# Tuning a nanobody against a Burkholderia thioesterase

The target is a thioesterase from Burkholderia: MPAKRTAISMMFGKHGLVGCGRRSADEFHPEVLSTSALVGVVEEACVRAMRADIRGDQCSIGNVMHFRHLAPTPSQAEVFATATFRMFDGELYWFDVVVADAAGPVASGSHARSIVERSAIGFKTG

The starting nanobody, numbered sequentially rather than by an antibody scheme: QVQLVESGGGLVQAGGSLRLSCAASGSISRIIYFGWYRQAPGKQRELVAAIINEDVIYYGDFVKGRFTISRGNAKNTVYLQMNSLSVEDTAVYYCAAIALTGDGYIAAYWGQGTQVTVSS

Structure prediction before any mutation:
């Protein structure tokens, strides 16, 4: 059974940013975190919430993401993400996810993951 | 379609206490996040305290145990008990929330703020 709650804090480097208005940004226009970077943060929180209950020959995979990016986060700002386990529906483990930063609420949604055997996940090696 | 109204601000002497309240009204299915934020003149807004899903609580570093966030029994009200106030706590205090509306949308909402003034 996954942990009831997992909270993480992350500070992002440049690879998680969206550079809106870059020509004007030479004059201190801040870059902001992309929606995909924040989705990655909340997925990480859910993965951590499940890790202690997953055996070494298993892993989790993501299945559903409902995500609303509600406010921009300035570059170099730390974000706080919380995954709260809600239920297992017989196939998927469902989490509520929330992101906030020092300036306000940032994002919210739900995420569902399943536990699979590593041997059941095909991988292609080049 | 969700409104947040703060109350409880005012003038208090250093060392004193205040209790702020924020009531959410409108078409609300669930409040997922309540946060108290503050902004002093010439400063950026900063997080004071937040409560997520009624039980995950954060405090800003400057709080240092002096403030306590809680939700009311009705769940659509959040409180901030502020003790040991100092002049540096003078600011407008804002309530913010993430809510699931009756129509099934998730959105962020802000109150208009309540002034807290701490005199020496």
């Amino acid at each position: 059974m996954p942990a009831k709650r997992t909270a993480i804090s992350m500070m992002f480097g440049k690879h998680g940013l969206v550079g809106c208005g870059r020509r004007s940004a030479d004059e201190f226009h801040p870059e902001v975190l992309s929606t995909s970077a924040l989705v990655g943060v909340v997925e990480e929180a859910c993965v951590r919430a499940m890790r202690a209950d997953i055996r070494g020959d298993q892993c989790s995979i993501g299945n559903v993401m409902h995500f609303r990016h509600l406010a921009p986060t300035p570059s170099q700002a730390e974000v706080f993400a919380t995954a709260t386990f809600r239920m297992f529906d017989g196939e998927l483990y469902w989490f509520d996810v929330v992101v906030a930063d020092a300036a306000g609420p940032v994002a919210s949604g739900s995420h569902a993951r399943s536990i699979v055997e590593r041997s059941a996940i095909g991988f292609k090696t080049g | 379609q969700v409104q947040l109204v703060e109350s409880g601000g005012g003038l208090v002497q250093a060392g004193g206490s205040l209790r702020l309240s924020c009531a959410a009204s409108g078409s609300i299915s669930r409040i997922i996040y309540f946060g108290w934020y503050r902004q002093a003149p010439g400063k950026q807004r900063e997080l004071v305290a937040a409560i997520i899903n009624e039980d995950v609580i954060y405090y800003g570093d400057f709080v240092k145990g002096r403030f306590t966030i809680s939700r009311g029994n009705a769940k659509n009200t959040v409180y901030l008990q502020m003790n040991s106030l100092s002049v540096e706590d003078t600011a407008v205090y804002y309530c913010a929330a993430i809510a699931l509306t009756g129509d099934g949308y998730i959105a962020a909402y802000w109150g208009q703020g309540t002034q807290v003034t701490v005199s020496s």

All structures and binding effects here are computed, not measured.

## Trial 1: V56Q and A96F

The binder's V56, in CDR2, rests against target R5, and its A96, in CDR3, against target P105. With V56Q and A96F, the predicted association is strongly disfavored relative to the starting design.

No reliable pose emerges. Phenylalanine may be too big for the space beside target P105, but either replacement could be responsible.

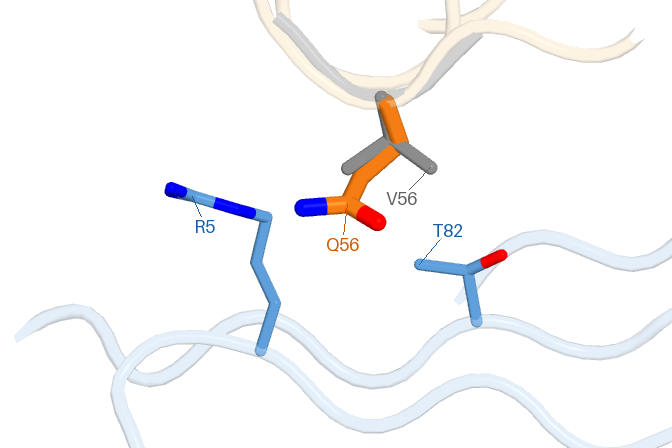
V56Q laid onto the earlier pose, with the old side chain gray, the new one orange, and target R5 and T82 blue. In every panel, a dashed line is a polar contact in that particular model; only those that persist from model to model count as bonds in the text.

## Trial 2: R30K and Y33L

In the binder's CDR1, R30 forms a salt bridge with target D96 near the like-charged R86, while Y33 covers target V98, A100 and P105. The R30K/Y33L variant is predicted to lose affinity.

It cannot be placed with confidence. Lysine's shorter reach or the missing aromatic ring could each plausibly cost contact.

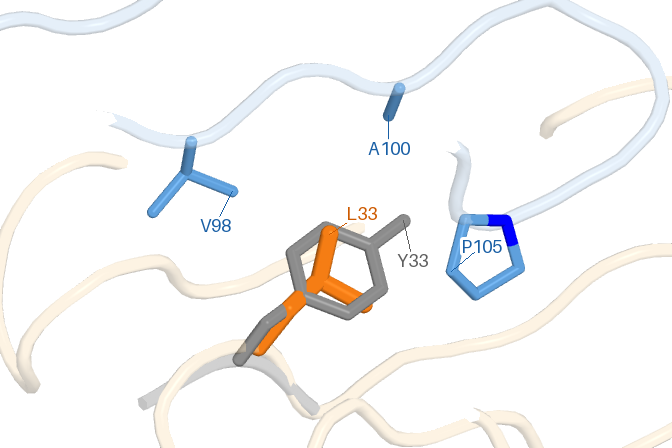
Y33L with target V98, A100 and P105.

## Trial 3: I52V

The binder's I52, in CDR2, leans on V98 in a target strand. Going by the prediction, I52V probably improves binding, and it becomes the running best.

Valine keeps that contact and adds target T82. Being one carbon smaller but still branched, it may settle more easily against the strands.

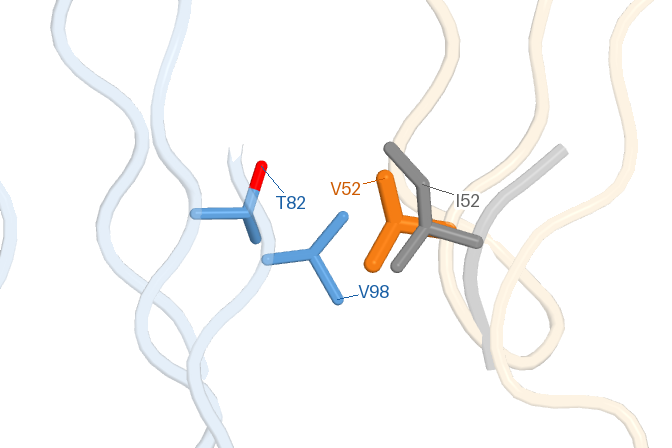
I52V with target T82 and V98.

## Trial 4: R30Y

R30Y puts a neutral ring in place of the binder arginine paired with target D96. The computed association is on par with the running best, so arginine stays.

Tyrosine only grazes target R86, while binder I32 moves against target V98. Losing the salt bridge may be offset by that contact and by less repulsion from R86.

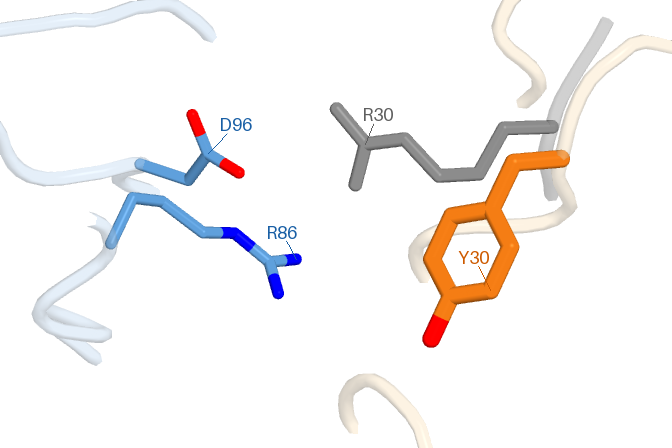
R30Y with target R86 and D96.

## Trial 5: I32L and A107S

The binder's I32, in CDR1, only brushes target V98 and S108, and its A107, in CDR3, hardly reaches target L70. The I32L/A107S variant gains predicted affinity, and both replacements join the running best.

L32 now sits against target D96 and V98, while S107 remains at the edge of target L70. Leucine's different branching may improve its reach, though this trial cannot divide the credit.

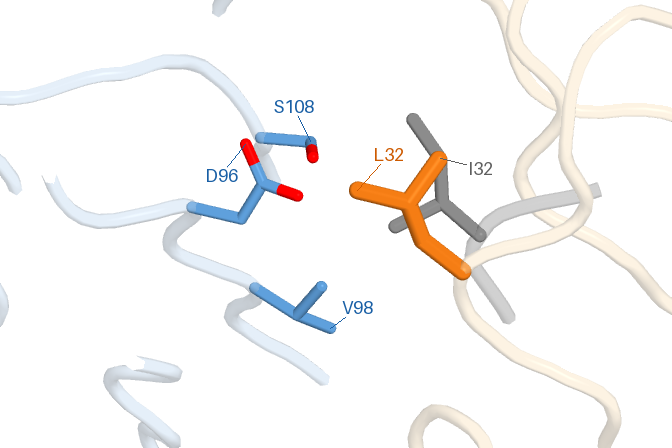
I32L with target D96, V98 and S108.

## Trial 6: R30K and Y33I

These replacements alter the binder's salt bridge to target D96 and its ring over target V98, A100 and P105. Together, R30K and Y33I are expected to impair binding severely and are dropped.

The modelled pose is unreliable. An aliphatic side chain may cover this patch less well than tyrosine, but both Y33 replacements come with R30K, so the cause stays open.

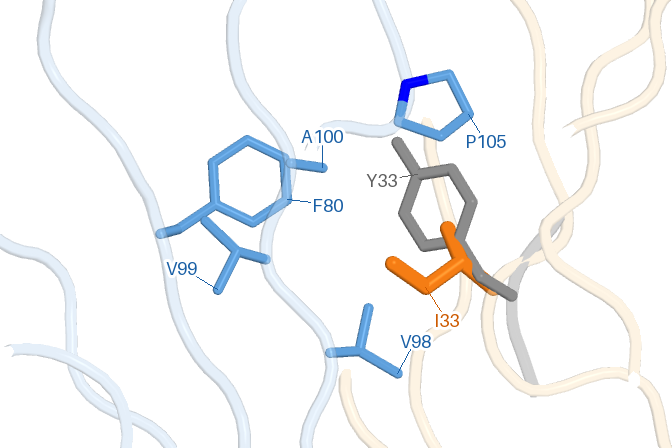
Y33I laid onto the earlier pose, with target V98, A100 and P105.

## Trial 7: Y58I

The binder's Y58, in CDR2, lies against target F80 and hydrogen-bonds to T82. With Y58I, the predicted association matches the running best, which is unchanged.

Isoleucine retains the F80 contact without the hydrogen bond, suggesting that nonpolar contact is enough here.

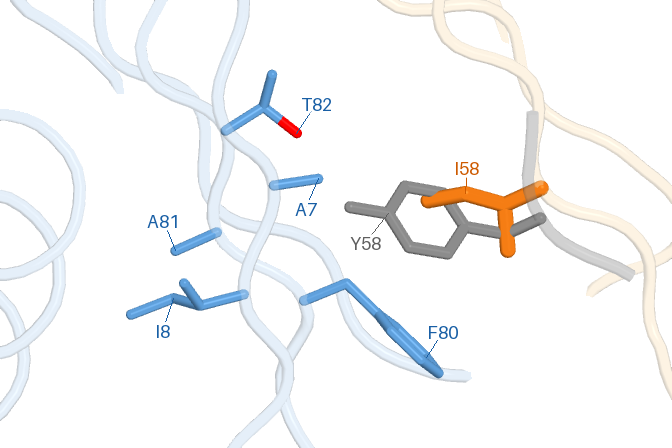
Y58I with target F80 and T82.

## Trial 8: R30Q

R30Q removes the binder's positive charge beside target D96 and R86. The variant loses affinity in the prediction and is set aside.

Glutamine scarcely meets either residue, and binder L32 loses contact with target D96 and V98. Tyrosine is tolerated in trial 4, before I32L, so losing the salt bridge may hurt only when nothing nearby compensates.

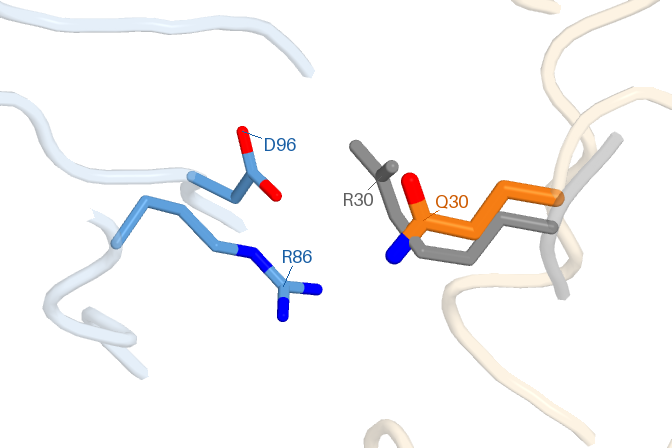
R30Q with target R86 and D96.

## Trial 9: A108Y

The binder's small A108, in CDR3, touches target P105. A108Y is predicted to impair binding sharply, so alanine stays.

Tyrosine reaches both L70 and P105 on the target, but binder I98 loses target L70 and binder L32 loses target D96. The ring probably crowds its neighbors out of position, so a side chain that touches more can still make a poorer interface.

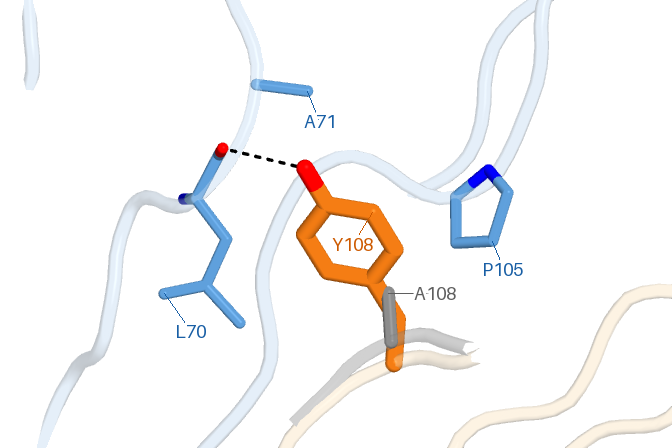
A108Y with target L70, A71 and P105.

## Trial 10: I98W

The binder's I98, in CDR3, nestles among target L70, P105 and S108. With I98W, the modelled association is level with the running best, and isoleucine is retained.

Tryptophan spreads over target V98 and P105 through S108 and hydrogen-bonds to the V99 backbone. The pose shifts: binder L32 and I106 gain target T84 and D96 respectively, but binder R30 loses its salt bridge and Y33 leaves target V98 and P105. The gains and losses seem to cancel.

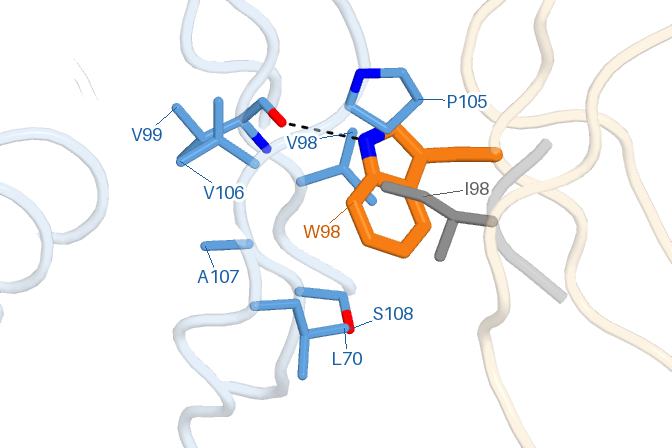
I98W with target L70, V98, V99 and P105 through S108.

## Trial 11: E54D

The binder's E54, in CDR2, makes only glancing contact with target R5. E54D is expected to make no real difference to binding and is not kept.

Aspartate touches R5 just as lightly, which fits a peripheral position where the acid's length matters little.

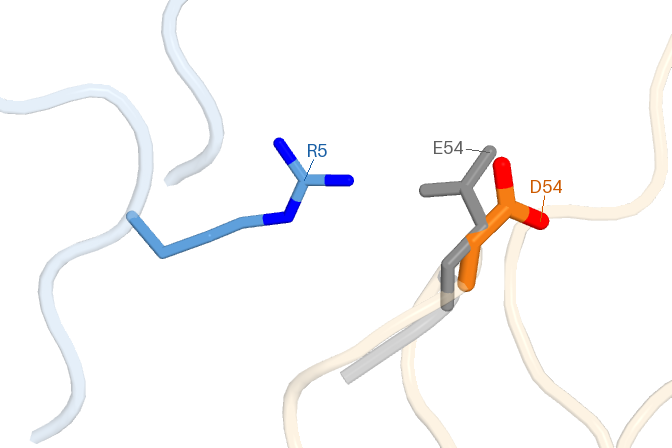
E54D with target R5.

## Trial 12: N53Y and I106V

The binder's N53, in CDR2, hydrogen-bonds to target T84, and the backbone of its I106, in CDR3, to target R68. The N53Y/I106V variant loses computed affinity and is dropped.

V106 keeps the backbone bond. Y53 presses against target R5 and T84 and hydrogen-bonds to R86 and D96, while binder L32 loses D96. These contacts do not clearly explain the decline, though crowding by tyrosine is possible.

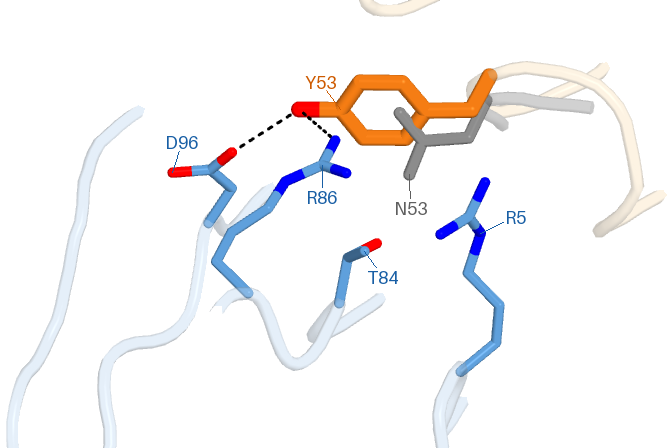
N53Y with target R5, T84, R86 and D96.

## Trial 13: Y58K

Y58K puts a flexible, charged side chain where the binder's tyrosine meets target F80 and T82. It probably leaves predicted binding about the same, and the running best stands.

Lysine still lies along F80, presumably through its hydrocarbon stem, much as isoleucine does. Binder Y37 loses target P105 and binder V52 loses target V98, at no evident cost.

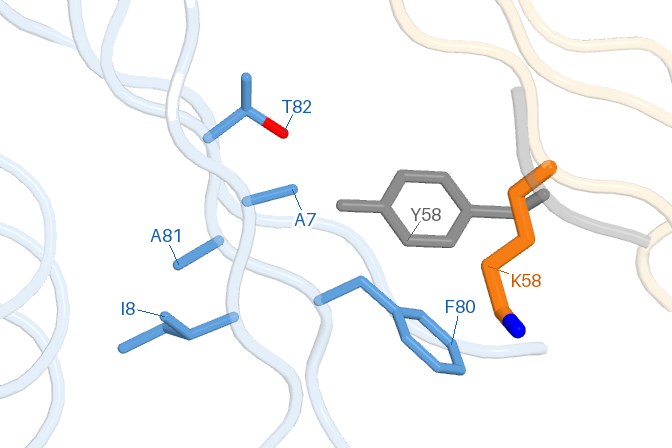
Y58K with target F80 and T82.

## Trial 14: Y105S

The binder's Y105, in CDR3, both rests on target R68 and hydrogen-bonds to it. With Y105S, the predicted association is on par with the running best, so tyrosine stays.

Serine makes no lasting target contact, while binder A108 picks up target L70. Either the ring contributes little or the new contact makes up for it.

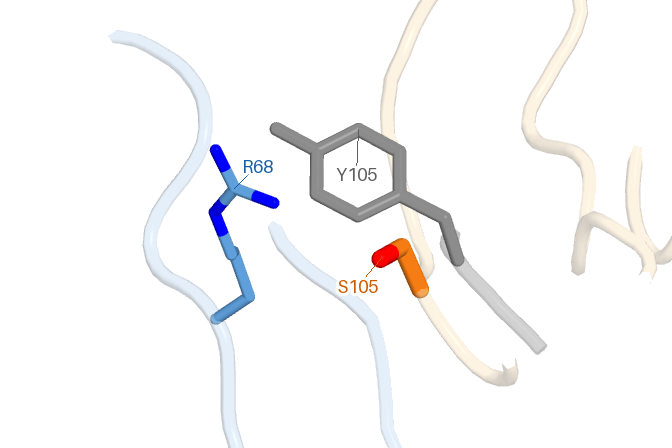
Y105S with target R68.

## Trial 15: E54D and I106E

The binder's E54 skims target R5, and its I106 holds target R68 through the backbone. The E54D/I106E variant keeps its predicted affinity, and neither replacement is carried forward.

D54 has no steady partner. E106 preserves the backbone bond and lies against target R68 and S108, while binder L32 leaves target D96 and V98. A bond made by the backbone may explain why such a different side chain is tolerated.

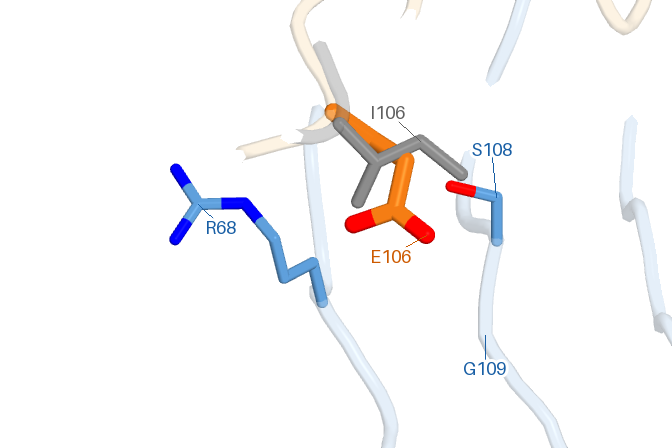
I106E with target R68, S108 and G109.

## Trial 16: Y58I and S107A

The binder's Y58 contacts target F80 and T82, and its S107 just reaches target L70. Y58I with S107A is predicted to impair binding, so both are discarded.

I58 keeps target F80, A107 still only brushes target L70, and binder L32 loses target D96 and V98. Since Y58I alone is neutral, the loss of serine is implicated, at least in this pairing. The contacts do not say why, as the same L32 losses are tolerated in trial 15.

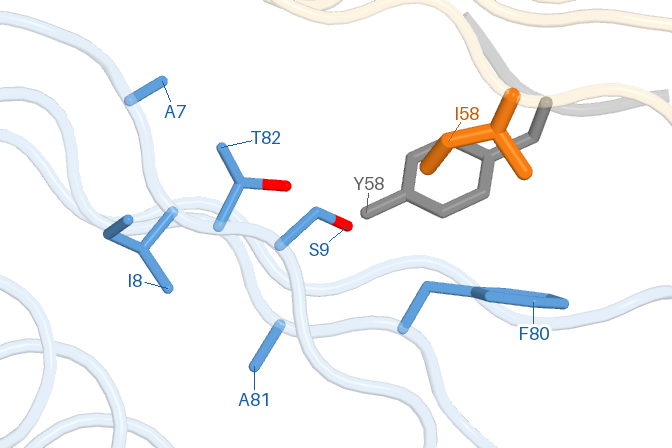
Y58I with target F80, A81 and T82.

## Trial 17: N53G and A108S

The binder's N53 hydrogen-bonds to target T84, and its A108 sits against target P105. With N53G and A108S, the predicted association is favored over the running best, and both are kept.

G53 gives up the hydrogen bond and merely grazes target R5, while binder S108 stays on P105. Binder Y37 loses target P105, and binder Y58 its bond to target T82. The contacts do not explain the gain. Glycine may relax the CDR2 turn, or serine may suit CDR3, but neither is tested alone.

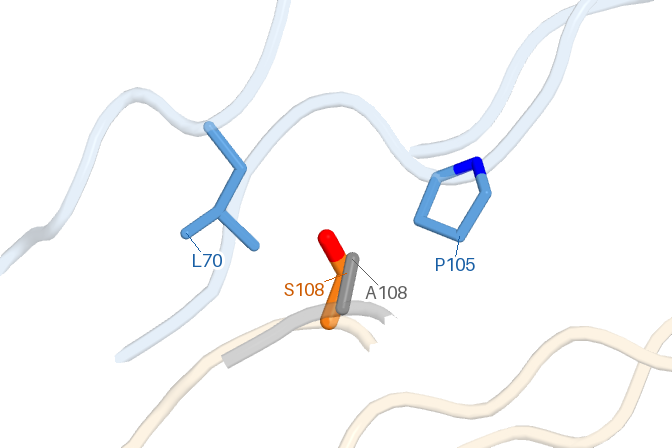
A108S with target L70 and P105.

## The resulting design

The best design overall comes from trial 17. It carries I32L, I52V, N53G, A107S and A108S, has a confidently modelled interface, and is predicted to bind far better than the start.

Its sequence is: QVQLVESGGGLVQAGGSLRLSCAASGSISRILYFGWYRQAPGKQRELVAAIVGEDVIYYGDFVKGRFTISRGNAKNTVYLQMNSLSVEDTAVYYCAAIALTGDGYISSYWGQGTQVTVSS

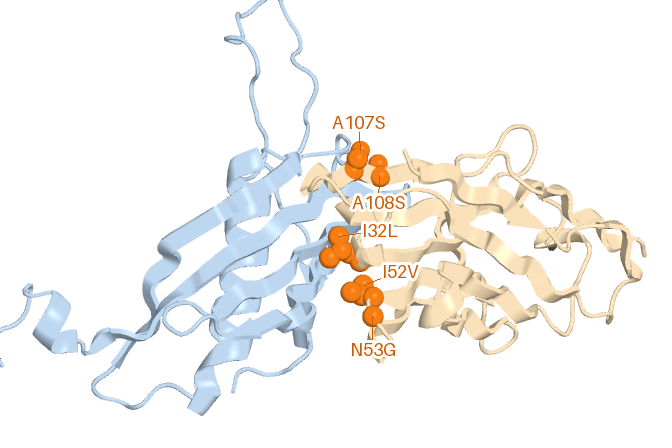
The final complex, with the target pale blue, the binder pale orange, and side chains that differ from the start as orange spheres.

## What this target wants from a binder

The predictions favor nonpolar and aromatic coverage of the target's strands and turn from V98 to P105, supplied by binder L32, Y33, A96 and I98 and framework residues Y37, L47 and W110. Binder Y37, R45 and L47 also hydrogen-bond to the target backbone at D101 through A103, while binder R30 and D55 form salt bridges with target D96 and R5. The framework residues and D55 are never varied, so their importance rests on the modelled structure alone.

Around this core, the favored binder side chains are compact: valine at 52 against target T82, glycine at 53 together with serine at 108, and serine at 107 together with leucine at 32. Positions 54, 58, 105 and 106 look more forgiving, although every residue tried at 58 keeps some hydrocarbon against target F80.

The predictions argue against tyrosine at binder position 108 and glutamine at 30. With less certainty, because the replacements come in pairs, they also disfavor large rings at 53 or 96, an aliphatic residue at 33 alongside lysine at 30, and a return to alanine at 107. Overall, they reward modest side chains over bulky ones that add contacts at their neighbors' expense.